The target is a BTB domain-containing protein from Penicillium, and the sequence shown may be only one domain of it.

Target sequence: MSDIDEDVGHTLVHFLYTGGYETISSPLDEGISDLAREYKRSVLVYHASRTWGLTDLEVLSQQKMLHLDEELPVLGILRIMRDIFSSLPTGETWLPDYIQGNLQRSLRPNDPGLGLQEFYSVIGQDHHFDNAVMKMIIEMLSIRIFSMKEQQGQSLPAN

The binder is a 64-residue minibinder, and its starting sequence is the first running best: NISKLEEAEEALKASKKLLEEFEKIAKKDDDDDDDDDKKKRIRFLFRAMFFYLLIVEILLELLN

The two are predicted to dock like this:
Amino acid sequence: MSDIDEDVGHTLVHFLYTGGYETISSPLDEGISDLAREYKRSVLVYHASRTWGLTDLEVLSQQKMLHLDEELPVLGILRIMRDIFSSLPTGETWLPDYIQGNLQRSLRPNDPGLGLQEFYSVIGQDHHFDNAVMKMIIEMLSIRIFSMKEQQGQSLPAN
Amino acid sequence: NISKLEEAEEALKASKKLLEEFEKIAKKDDDDDDDDDKKKRIRFLFRAMFFYLLIVEILLELLN
């Protein structure tokens, strides 16, 4: 059993007995890797909560993901999402919106040369995840183009 | 500026068409023994989609 599976199991059992979110202390060094491990755990707990219909745990894990994600590289988040995306129940809506929000942060206009080539390193392993991410990127750029056309279209006289 | 915005829109449309081709390939149950060829075609389609999306990003930055 991997260390991450044991961590998720502990959190699940603790929740079932107490209603609280509890984690096992990691022996790893503090820093970015410790934070990344805690984040990955919250994603796996979210996945388990959806699989087993544990709504209160779902909310707790969502809160943990939202608390930790701004401190992590978006590409690392996407790699974790790729591992669990295709095994979620059908009709999943929260996680795609969550992923899109993280993509929007990484594609900010004032950091333009970085995003799409680095996302290529994540694509190619899970067709369902690839399709979802590409749709999100296309949608975000469609919205940006539409907004820019409205700004310029307002300044062009029809006369 | 309007010309660059129109070029960005056309590049985005090209990426959408490639995504539709991907969805057709992924939806077909393939009874061929060419799993490697299917994977290569899918990688090519995503590579082409990213190329067009990179063009969109560059054009939008020039307008910014």

Every structure and every binding effect described here is computed; none of it has been measured.

The first mutant carries I42H and M49V, both on the binder's second helix. In the starting design, Ile42 rests against the target's His127, while Met49 makes only slight contact with the target's Met134. The predicted effect of I42H plus M49V on affinity is neutral, so the starting design remains the running best. His42 keeps only a faint touch on His127, whereas Val49 now sits properly against Met134, as does the binder's Leu19. A plausible reading is that the small loss at one position and the small gain at the other roughly cancel.

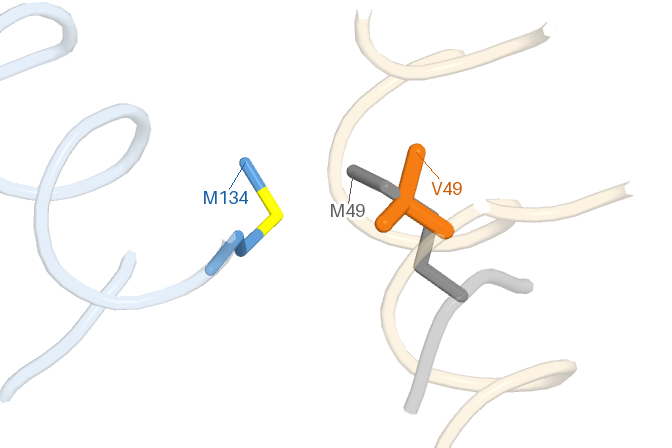
Close-up of M49V beside the target's Met134, with the old side chain in gray, the new one in orange and the target in blue. Only one of the repeated predictions is pictured each time, with dashes for its possible hydrogen bonds; a bond that most other predictions lack is treated as absent in the text.

The second mutant combines F46L, on helix 2, with N64S, at the binder's C-terminal end. Phe46 reaches the target's Ile123, Asp130 and Met134; Asn64 just grazes Pro109. Once F46L and N64S are introduced, the binder is predicted to become a tighter one, and both mutations are carried forward. Yet Leu46 keeps only the contact with Ile123, and Ser64 makes no more than a glancing contact with Met148. Elsewhere, the binder's Phe50 gains Gln117 and its Glu57 gains Leu116. Perhaps the smaller Leu46 lets the neighboring helix settle more closely, but the contacts do not prove it, and the two mutations cannot be credited separately.

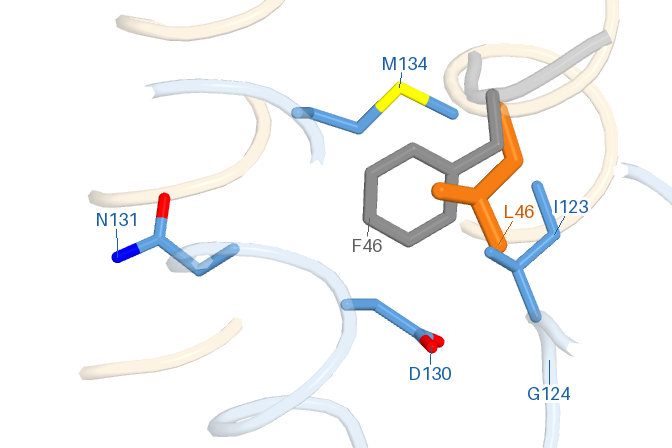
Close-up of F46L, with the target's Ile123, Gly124, Asp130, Asn131 and Met134 drawn.

Next come A26E, near the end of helix 1, and L54Y, on helix 2. In the running best, Ala26 lies against the target's His127 and Leu54 against its Leu116. For the binder in complex with the target, the A26E and L54Y pair is predicted to be an affinity-enhancing change, and it joins the running best. Both new side chains stay on the same target residues as the old ones. The backbone of the binder's Arg47 also gains a hydrogen bond to Tyr120, and Phe50 now touches Ile137, though it gives up Gln117, and Glu57 gives up Leu116. One likely factor is that a polar, acidic Glu26 suits a histidine neighbor better than a small alanine does, while Tyr54 is still aromatic and greasy enough to sit on Leu116.

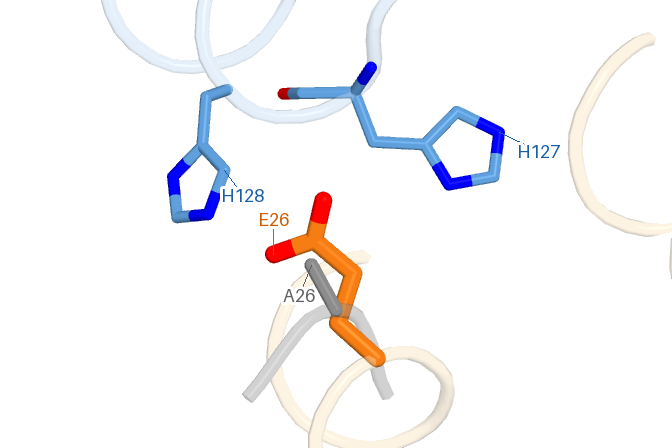
Close-up of A26E, with the target's His127 and His128 drawn.

The fourth mutant brings together L12M on helix 1 and V56A on helix 2. Leu12 is buried against the target's Ile138, Leu141, Ser142 and Ile145, and Val56 also leans on Leu141. Carrying L12M and V56A, the binder forms a modelled interaction with the target that matches that of the running best, which therefore stays as it was. Met12 holds on to Ile138 and Leu141 but loses Ser142 and Ile145, and Ala56 is nearly out of reach of Leu141. In exchange, the binder's Glu57 touches Leu141 and its Glu61 forms a salt bridge with Arg144. Those gains may offset the thinner greasy contact.

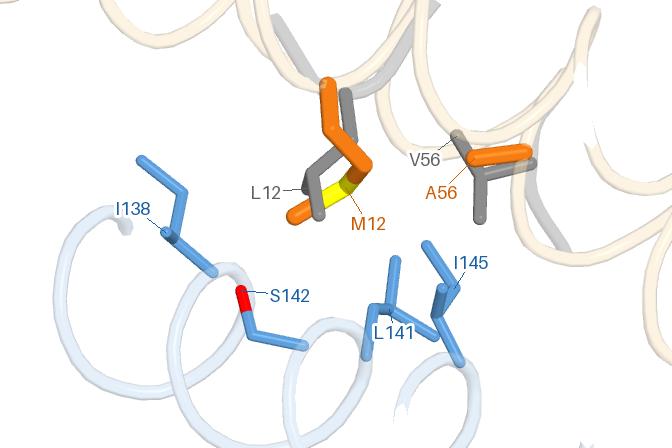
Close-up of L12M and V56A, with the target's Ile138, Leu141, Ser142 and Ile145 drawn.

M49T and E57K, both on helix 2, make up the next mutant. Met49 sits on the target's Met134, and Glu57 on its Leu107. A note on M49T with E57K: together they are predicted to improve affinity for the target, and both are kept in the running best. Thr49 and Lys57 touch the same target residues as their predecessors. Leu19 picks up Met134, while Leu12 lets go of Leu141. Such small shifts do not explain the gain. The swap from a negative to a positive charge at position 57 may suit its surroundings better, but no new salt bridge appears to support that idea.

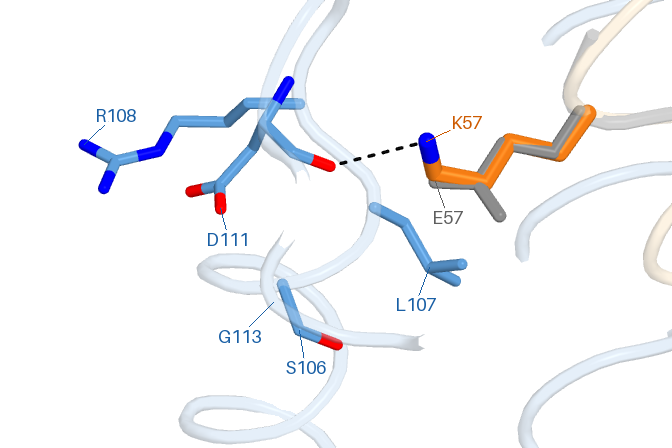
Close-up of E57K, with the target's Ser106, Leu107, Arg108, Asp111 and Gly113 drawn.

The sixth mutant changes L53N and K57Q, one helical turn apart. Leu53 fills a greasy patch made by the target's Ile137, Ile138 and Leu141, and Lys57 lies on Leu107. The predicted effect of L53N plus K57Q on affinity is strongly detrimental, and neither mutation is kept. The binder shifts on the target: Asn53 ends up near Leu116, Gln57 has no lasting contact, and the binder's Leu5, Ile42 and Leu46 lose Ile145, His127 and Asp130 respectively. A likely reason is that polar Asn53 is a poor substitute for leucine in an oily patch, although the share owed to K57Q is unknown.

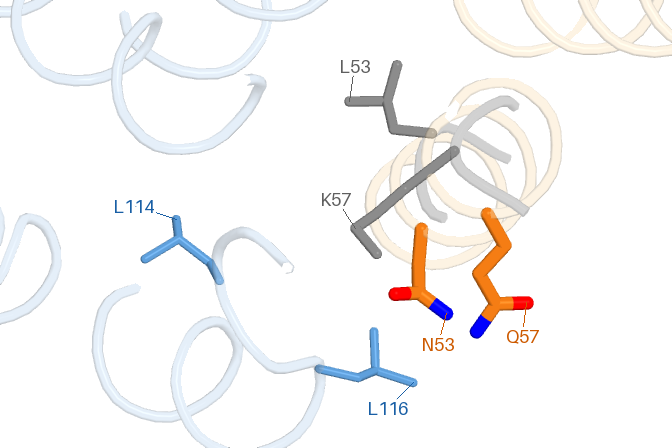
Close-up of L53N and K57Q, with the old binder laid onto the new pose and the target's Leu114 and Leu116 drawn.

K16R, on helix 1, is then paired with E61H, near the end of helix 2. Lys16 runs along the target's Ile138, and Glu61 rests on Pro109. Once K16R and E61H are introduced, the binder is expected to be neither tighter nor weaker, and the running best is unchanged. Arg16 keeps Ile138 and adds a hydrogen bond to Ser142; the His61 side chain keeps Pro109 and bonds to its backbone. Tyr54 also reaches Gly115. The added hydrogen bonds bring no predicted gain, perhaps because these polar groups give up water to make them.

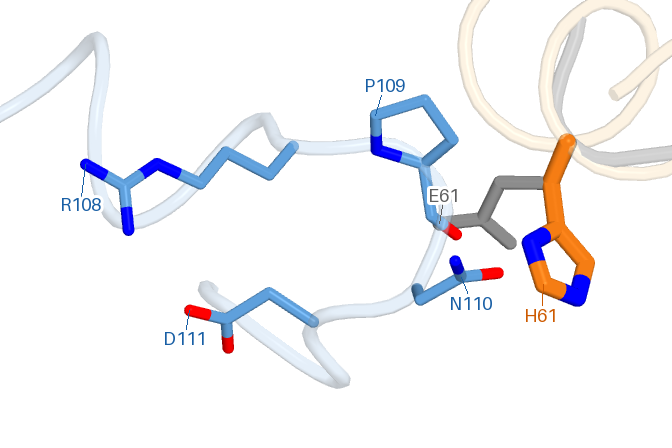
Close-up of E61H, with the target's Arg108, Pro109, Asn110 and Asp111 drawn.

The following mutant holds L46Q and F51I, both on helix 2. In the running best, Leu46 touches the target's Asp130 and Phe51 touches Leu116. For the binder in complex with the target, L46Q with F51I is predicted to be a severely affinity-reducing change, and it is dropped. The binder moves: Gln46 now contacts Tyr120 and hydrogen-bonds to it through its own backbone, replacing the bond that Arg47's backbone had made, and Ile51 has no steady partner. Leu5 loses Ile145 and Ile42 loses His127. Polarity at 46 and the lost aromatic ring at 51 are both possible causes, and this pair cannot separate them.

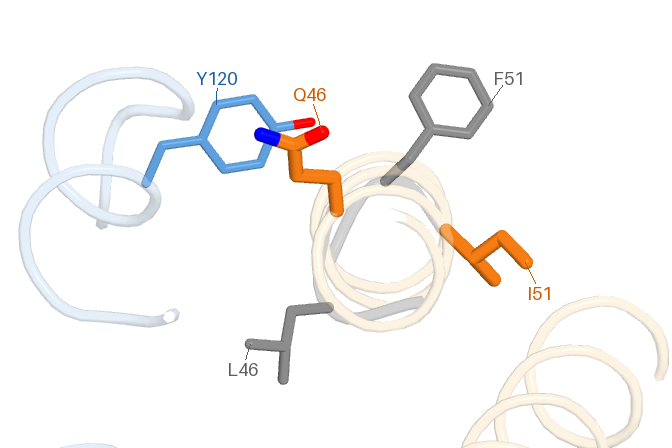
Close-up of L46Q and F51I, with the old binder laid onto the new pose and the target's Tyr120 drawn.

Helix 1 is the site of the next pair, L5E and L12Q. Leu5 lies against the target's Ile145, Met148 and Lys149, and Leu12 against Ile138, Ser142 and Ile145. Carrying L5E and L12Q, the binder forms a predicted interaction with the target that is far weaker than that of the running best, which stands. The model no longer settles on a trustworthy placement, so no new contacts can be read from it. Putting a charged and a polar side chain where two leucines met mostly greasy residues probably costs too much.

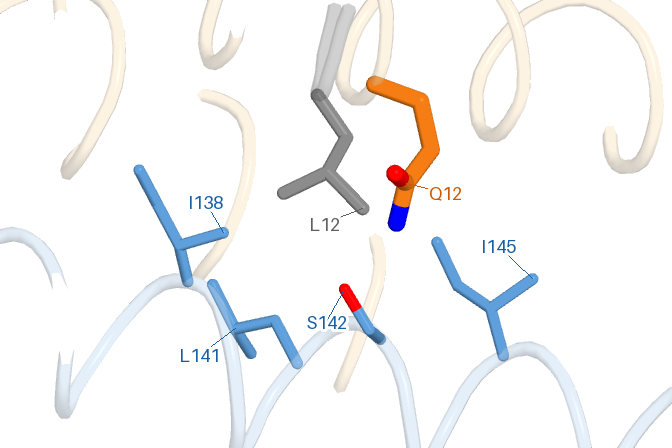
Close-up of L12Q, with the variant laid onto the earlier design's pose and the target's Ile138, Leu141, Ser142 and Ile145 drawn.

E23K, on helix 1, and L60H, on helix 2, come next. Glu23 hydrogen-bonds to the target's Asn131 and forms a salt bridge with Lys135; Leu60 sits among Arg144, Ile145 and Met148. A note on E23K with L60H: the pair is predicted to weaken affinity for the target greatly, and it is set aside. Once more, the binder has no reliably modelled position. E23K would place a positive charge near the target's Lys135, where like charges should repel, and polar His60 may fit its greasy neighbors less well than leucine. How the damage divides between them is unclear.

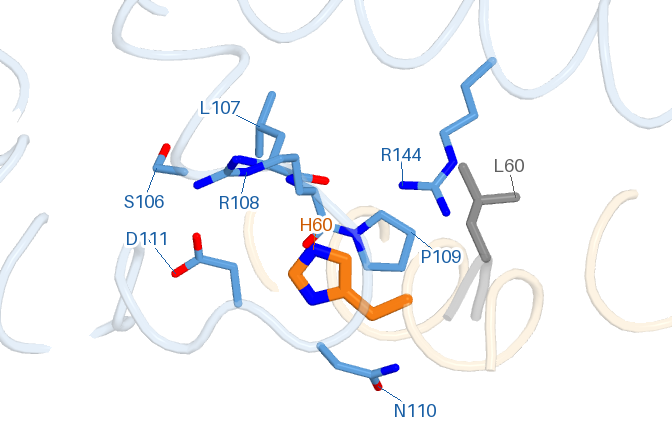
Close-up of L60H, with the variant laid onto the earlier design's pose and the target's Ser106, Leu107, Arg108, Pro109, Asn110, Asp111 and Arg144 drawn.

Position 23 changes again in the mutant with E9Y and E23P. Glu9 contacts the target's Ile145 and Lys149 and forms a salt bridge with the latter, while Glu23 has the Asn131 and Lys135 partners just described. The predicted effect of E9Y plus E23P on affinity is heavily detrimental, and the running best is retained. No dependable arrangement of the complex emerges. Proline tends to break helices, so E23P may well disturb helix 1 itself; E9Y also removes a charge that had paired with Lys149.

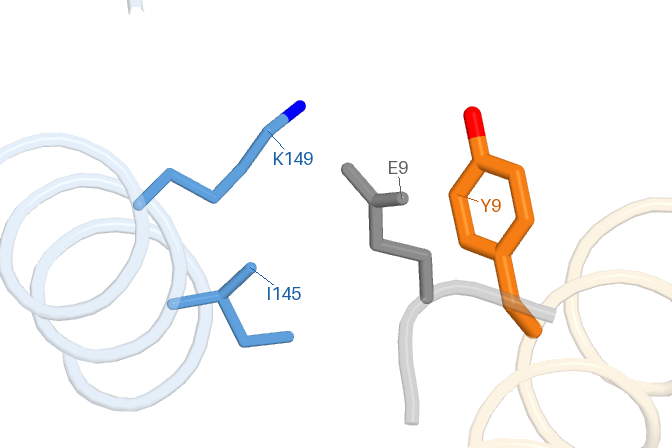
Close-up of E9Y, with the variant laid onto the earlier design's pose and the target's Ile145 and Lys149 drawn.

Two positions seen earlier return with different side chains, as L5V and L12Y. The leucines still make the same contacts, Leu5 with Ile145, Met148 and Lys149, and Leu12 with Ile138, Ser142 and Ile145. Once L5V and L12Y are introduced, the binder is predicted to become a much weaker one, and the mutations go no further. The binder is placed differently on the target, and neither Val5 nor Tyr12 finds a steady contact there. Size is the likely issue: valine is shorter than leucine, and tyrosine is considerably bulkier.

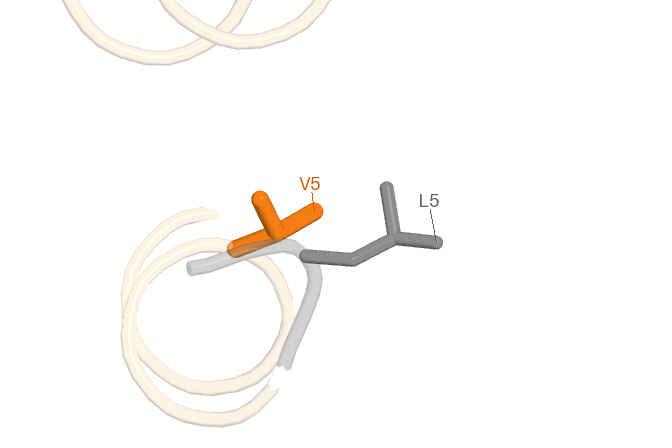
Close-up of L5V, with the old binder laid onto the new pose and no target residue close enough to be drawn.

The next mutant has F22M on helix 1 and F50Y on helix 2. Phe22 touches the target's His127 and Asn131, and Phe50 sits in a broad pocket of Leu114, Leu116, Phe119, Tyr120, Met134 and Ile137. For the binder in complex with the target, F22M with F50Y is predicted to be an affinity-neutral change, so the running best carries on unaltered. Met22 keeps only Asn131, and Glu26 loses its hydrogen bond to His127. Tyr50 retains most of the pocket, and its side chain bonds to the backbone of Leu114. Tyrosine probably works here because it preserves the aromatic ring.

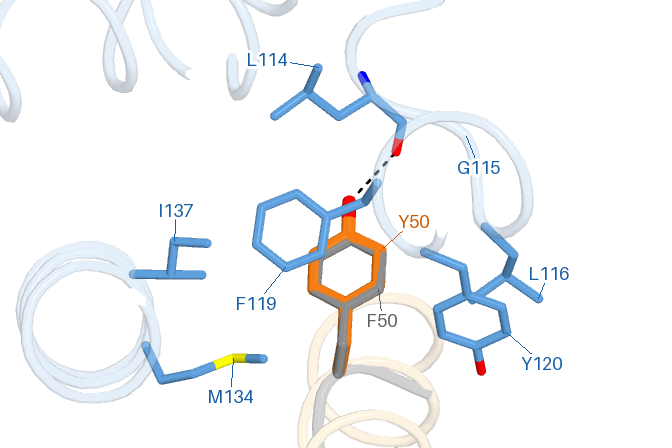
Close-up of F50Y, with the target's Leu114, Gly115, Leu116, Phe119, Tyr120, Met134 and Ile137 drawn.

I58T and E61N follow, both on helix 2. Ile58 has no steady contact with the target, and Glu61 rests on Pro109. Carrying I58T and E61N, the binder forms a predicted interaction with the target that matches that of the running best, which is left in place. Thr58 is as uninvolved as Ile58 was. Asn61 stays on Pro109 and adds a hydrogen bond to Arg144, but it also gives up a negative charge near that arginine, which may be why nothing is gained overall.

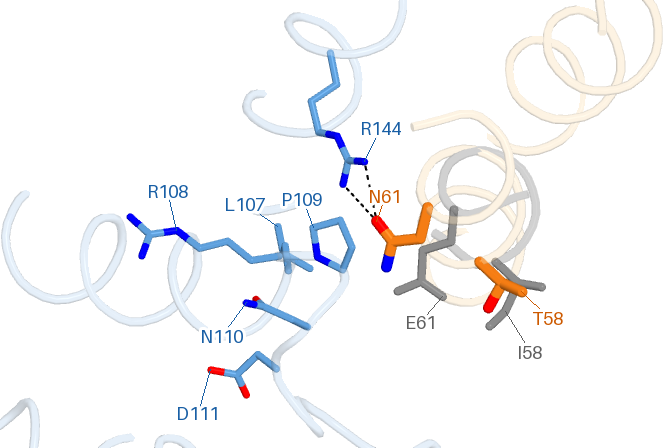
Close-up of E61N and I58T, with the target's Leu107, Arg108, Pro109, Asn110, Asp111 and Arg144 drawn.

Another pair spans both helices: K16P on helix 1 and F51V on helix 2. Lys16 lies along the target's Ile138, and Phe51 covers Leu116. A note on K16P with F51V: they are predicted to weaken affinity for the target severely, and neither is adopted. The model offers no credible placement to inspect. Proline in the middle of helix 1 is the likelier suspect, since it disfavors the helix that carries so many contacts, though the smaller Val51 may contribute.

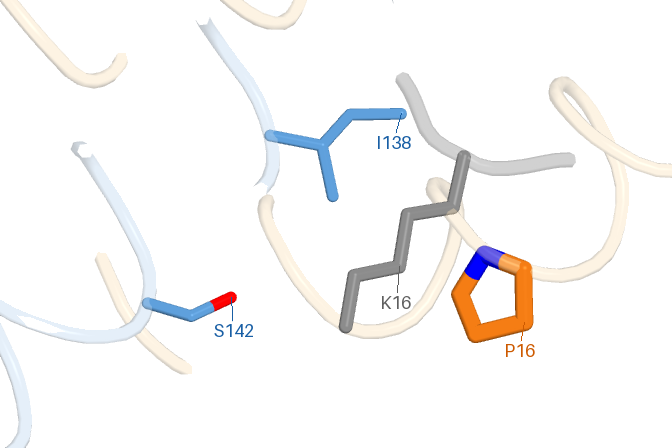
Close-up of K16P, with the target's Ile138 and Ser142 drawn.

E23Q and E26Q change two acids on helix 1 to their uncharged counterparts. Glu23 hydrogen-bonds to the target's Asn131 and pairs with Lys135, and Glu26 hydrogen-bonds to His127. The predicted effect of E23Q plus E26Q on affinity is neutral, and the running best does not change. Both glutamines keep the hydrogen bonds; only the salt bridge to Lys135 disappears. That salt bridge therefore seems to add little, as exposed ones often do.

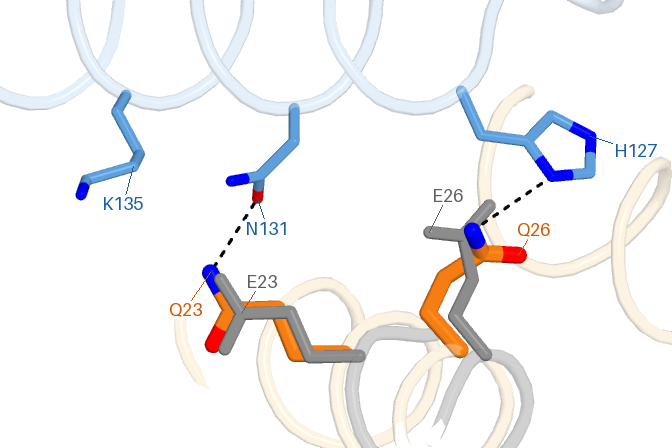
Close-up of E23Q and E26Q, with the target's His127, Asn131 and Lys135 drawn.

The last mutant joins E26L, on helix 1, to L46P, on helix 2. Glu26 contacts and hydrogen-bonds to the target's His127, and Leu46 touches Asp130. Once E26L and L46P are introduced, the binder is expected to become a far weaker one, and the running best stands. Leu26 actually touches more of the target, meeting His127, His128 and Asn131, but the binder shifts, and Glu23 and Arg47 lose their hydrogen bonds to Asn131 and Tyr120. Proline within helix 2 is a probable cause.

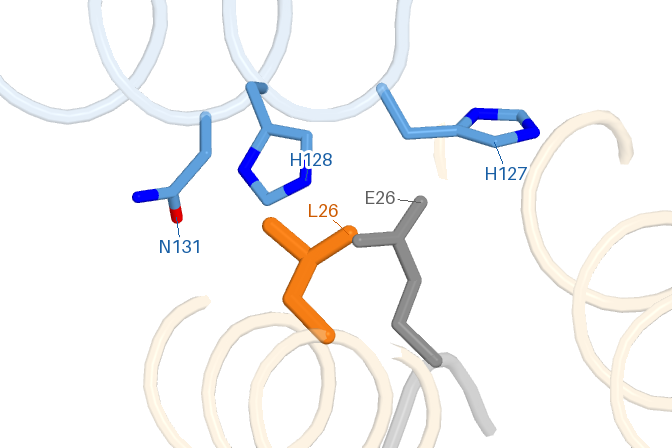
Close-up of E26L, with the target's His127, His128 and Asn131 drawn.

The overall best is thus the design reached with M49T and E57K, which also carries F46L, N64S, A26E and L54Y. It is predicted to bind far better than the starting design: NISKLEEAEEALKASKKLLEEFEKIEKKDDDDDDDDDKKKRIRFLLRATFFYLYIVKILLELLS

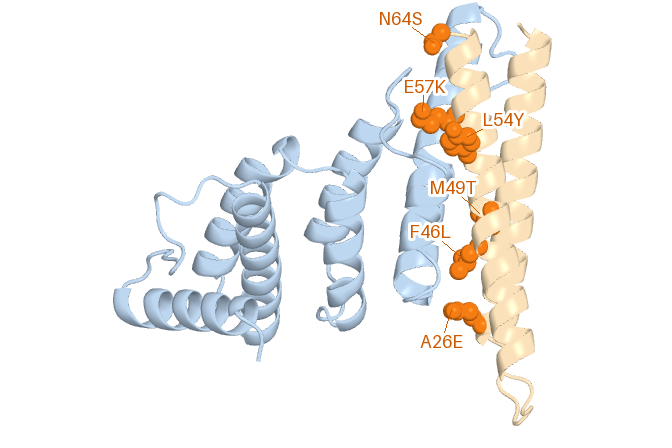
The whole final complex, with the target in pale blue, the binder in pale orange and the side chains that differ from the start as orange spheres.

What this target wants, as far as the predictions go, is two intact helices with a greasy face. Leu5, Leu12, Leu53 and Leu60 of the binder cover the target's Ile137, Ile138, Leu141, Ile145 and Met148, and the predictions favor keeping them as leucines; methionine is tolerated at 12, in company with V56A. Position 50 needs a large aromatic, Phe or Tyr, for the pocket around Leu116 and Phe119. Leucine is the favored choice at 46, and Tyr54 and Phe51 suit Leu116, though Phe51 was only ever changed alongside another mutation. Around His127 and Asn131, polar side chains at 23 and 26 serve well, charged or not. Lys57 belongs to a favorable pair, but its own share is unproven. Position 61 is forgiving, accepting Glu, His or Asn. The things to avoid are polar replacements in the greasy patch, a positive charge at 23 and proline within either helix, with the caution that every one of these was tested only as part of a pair.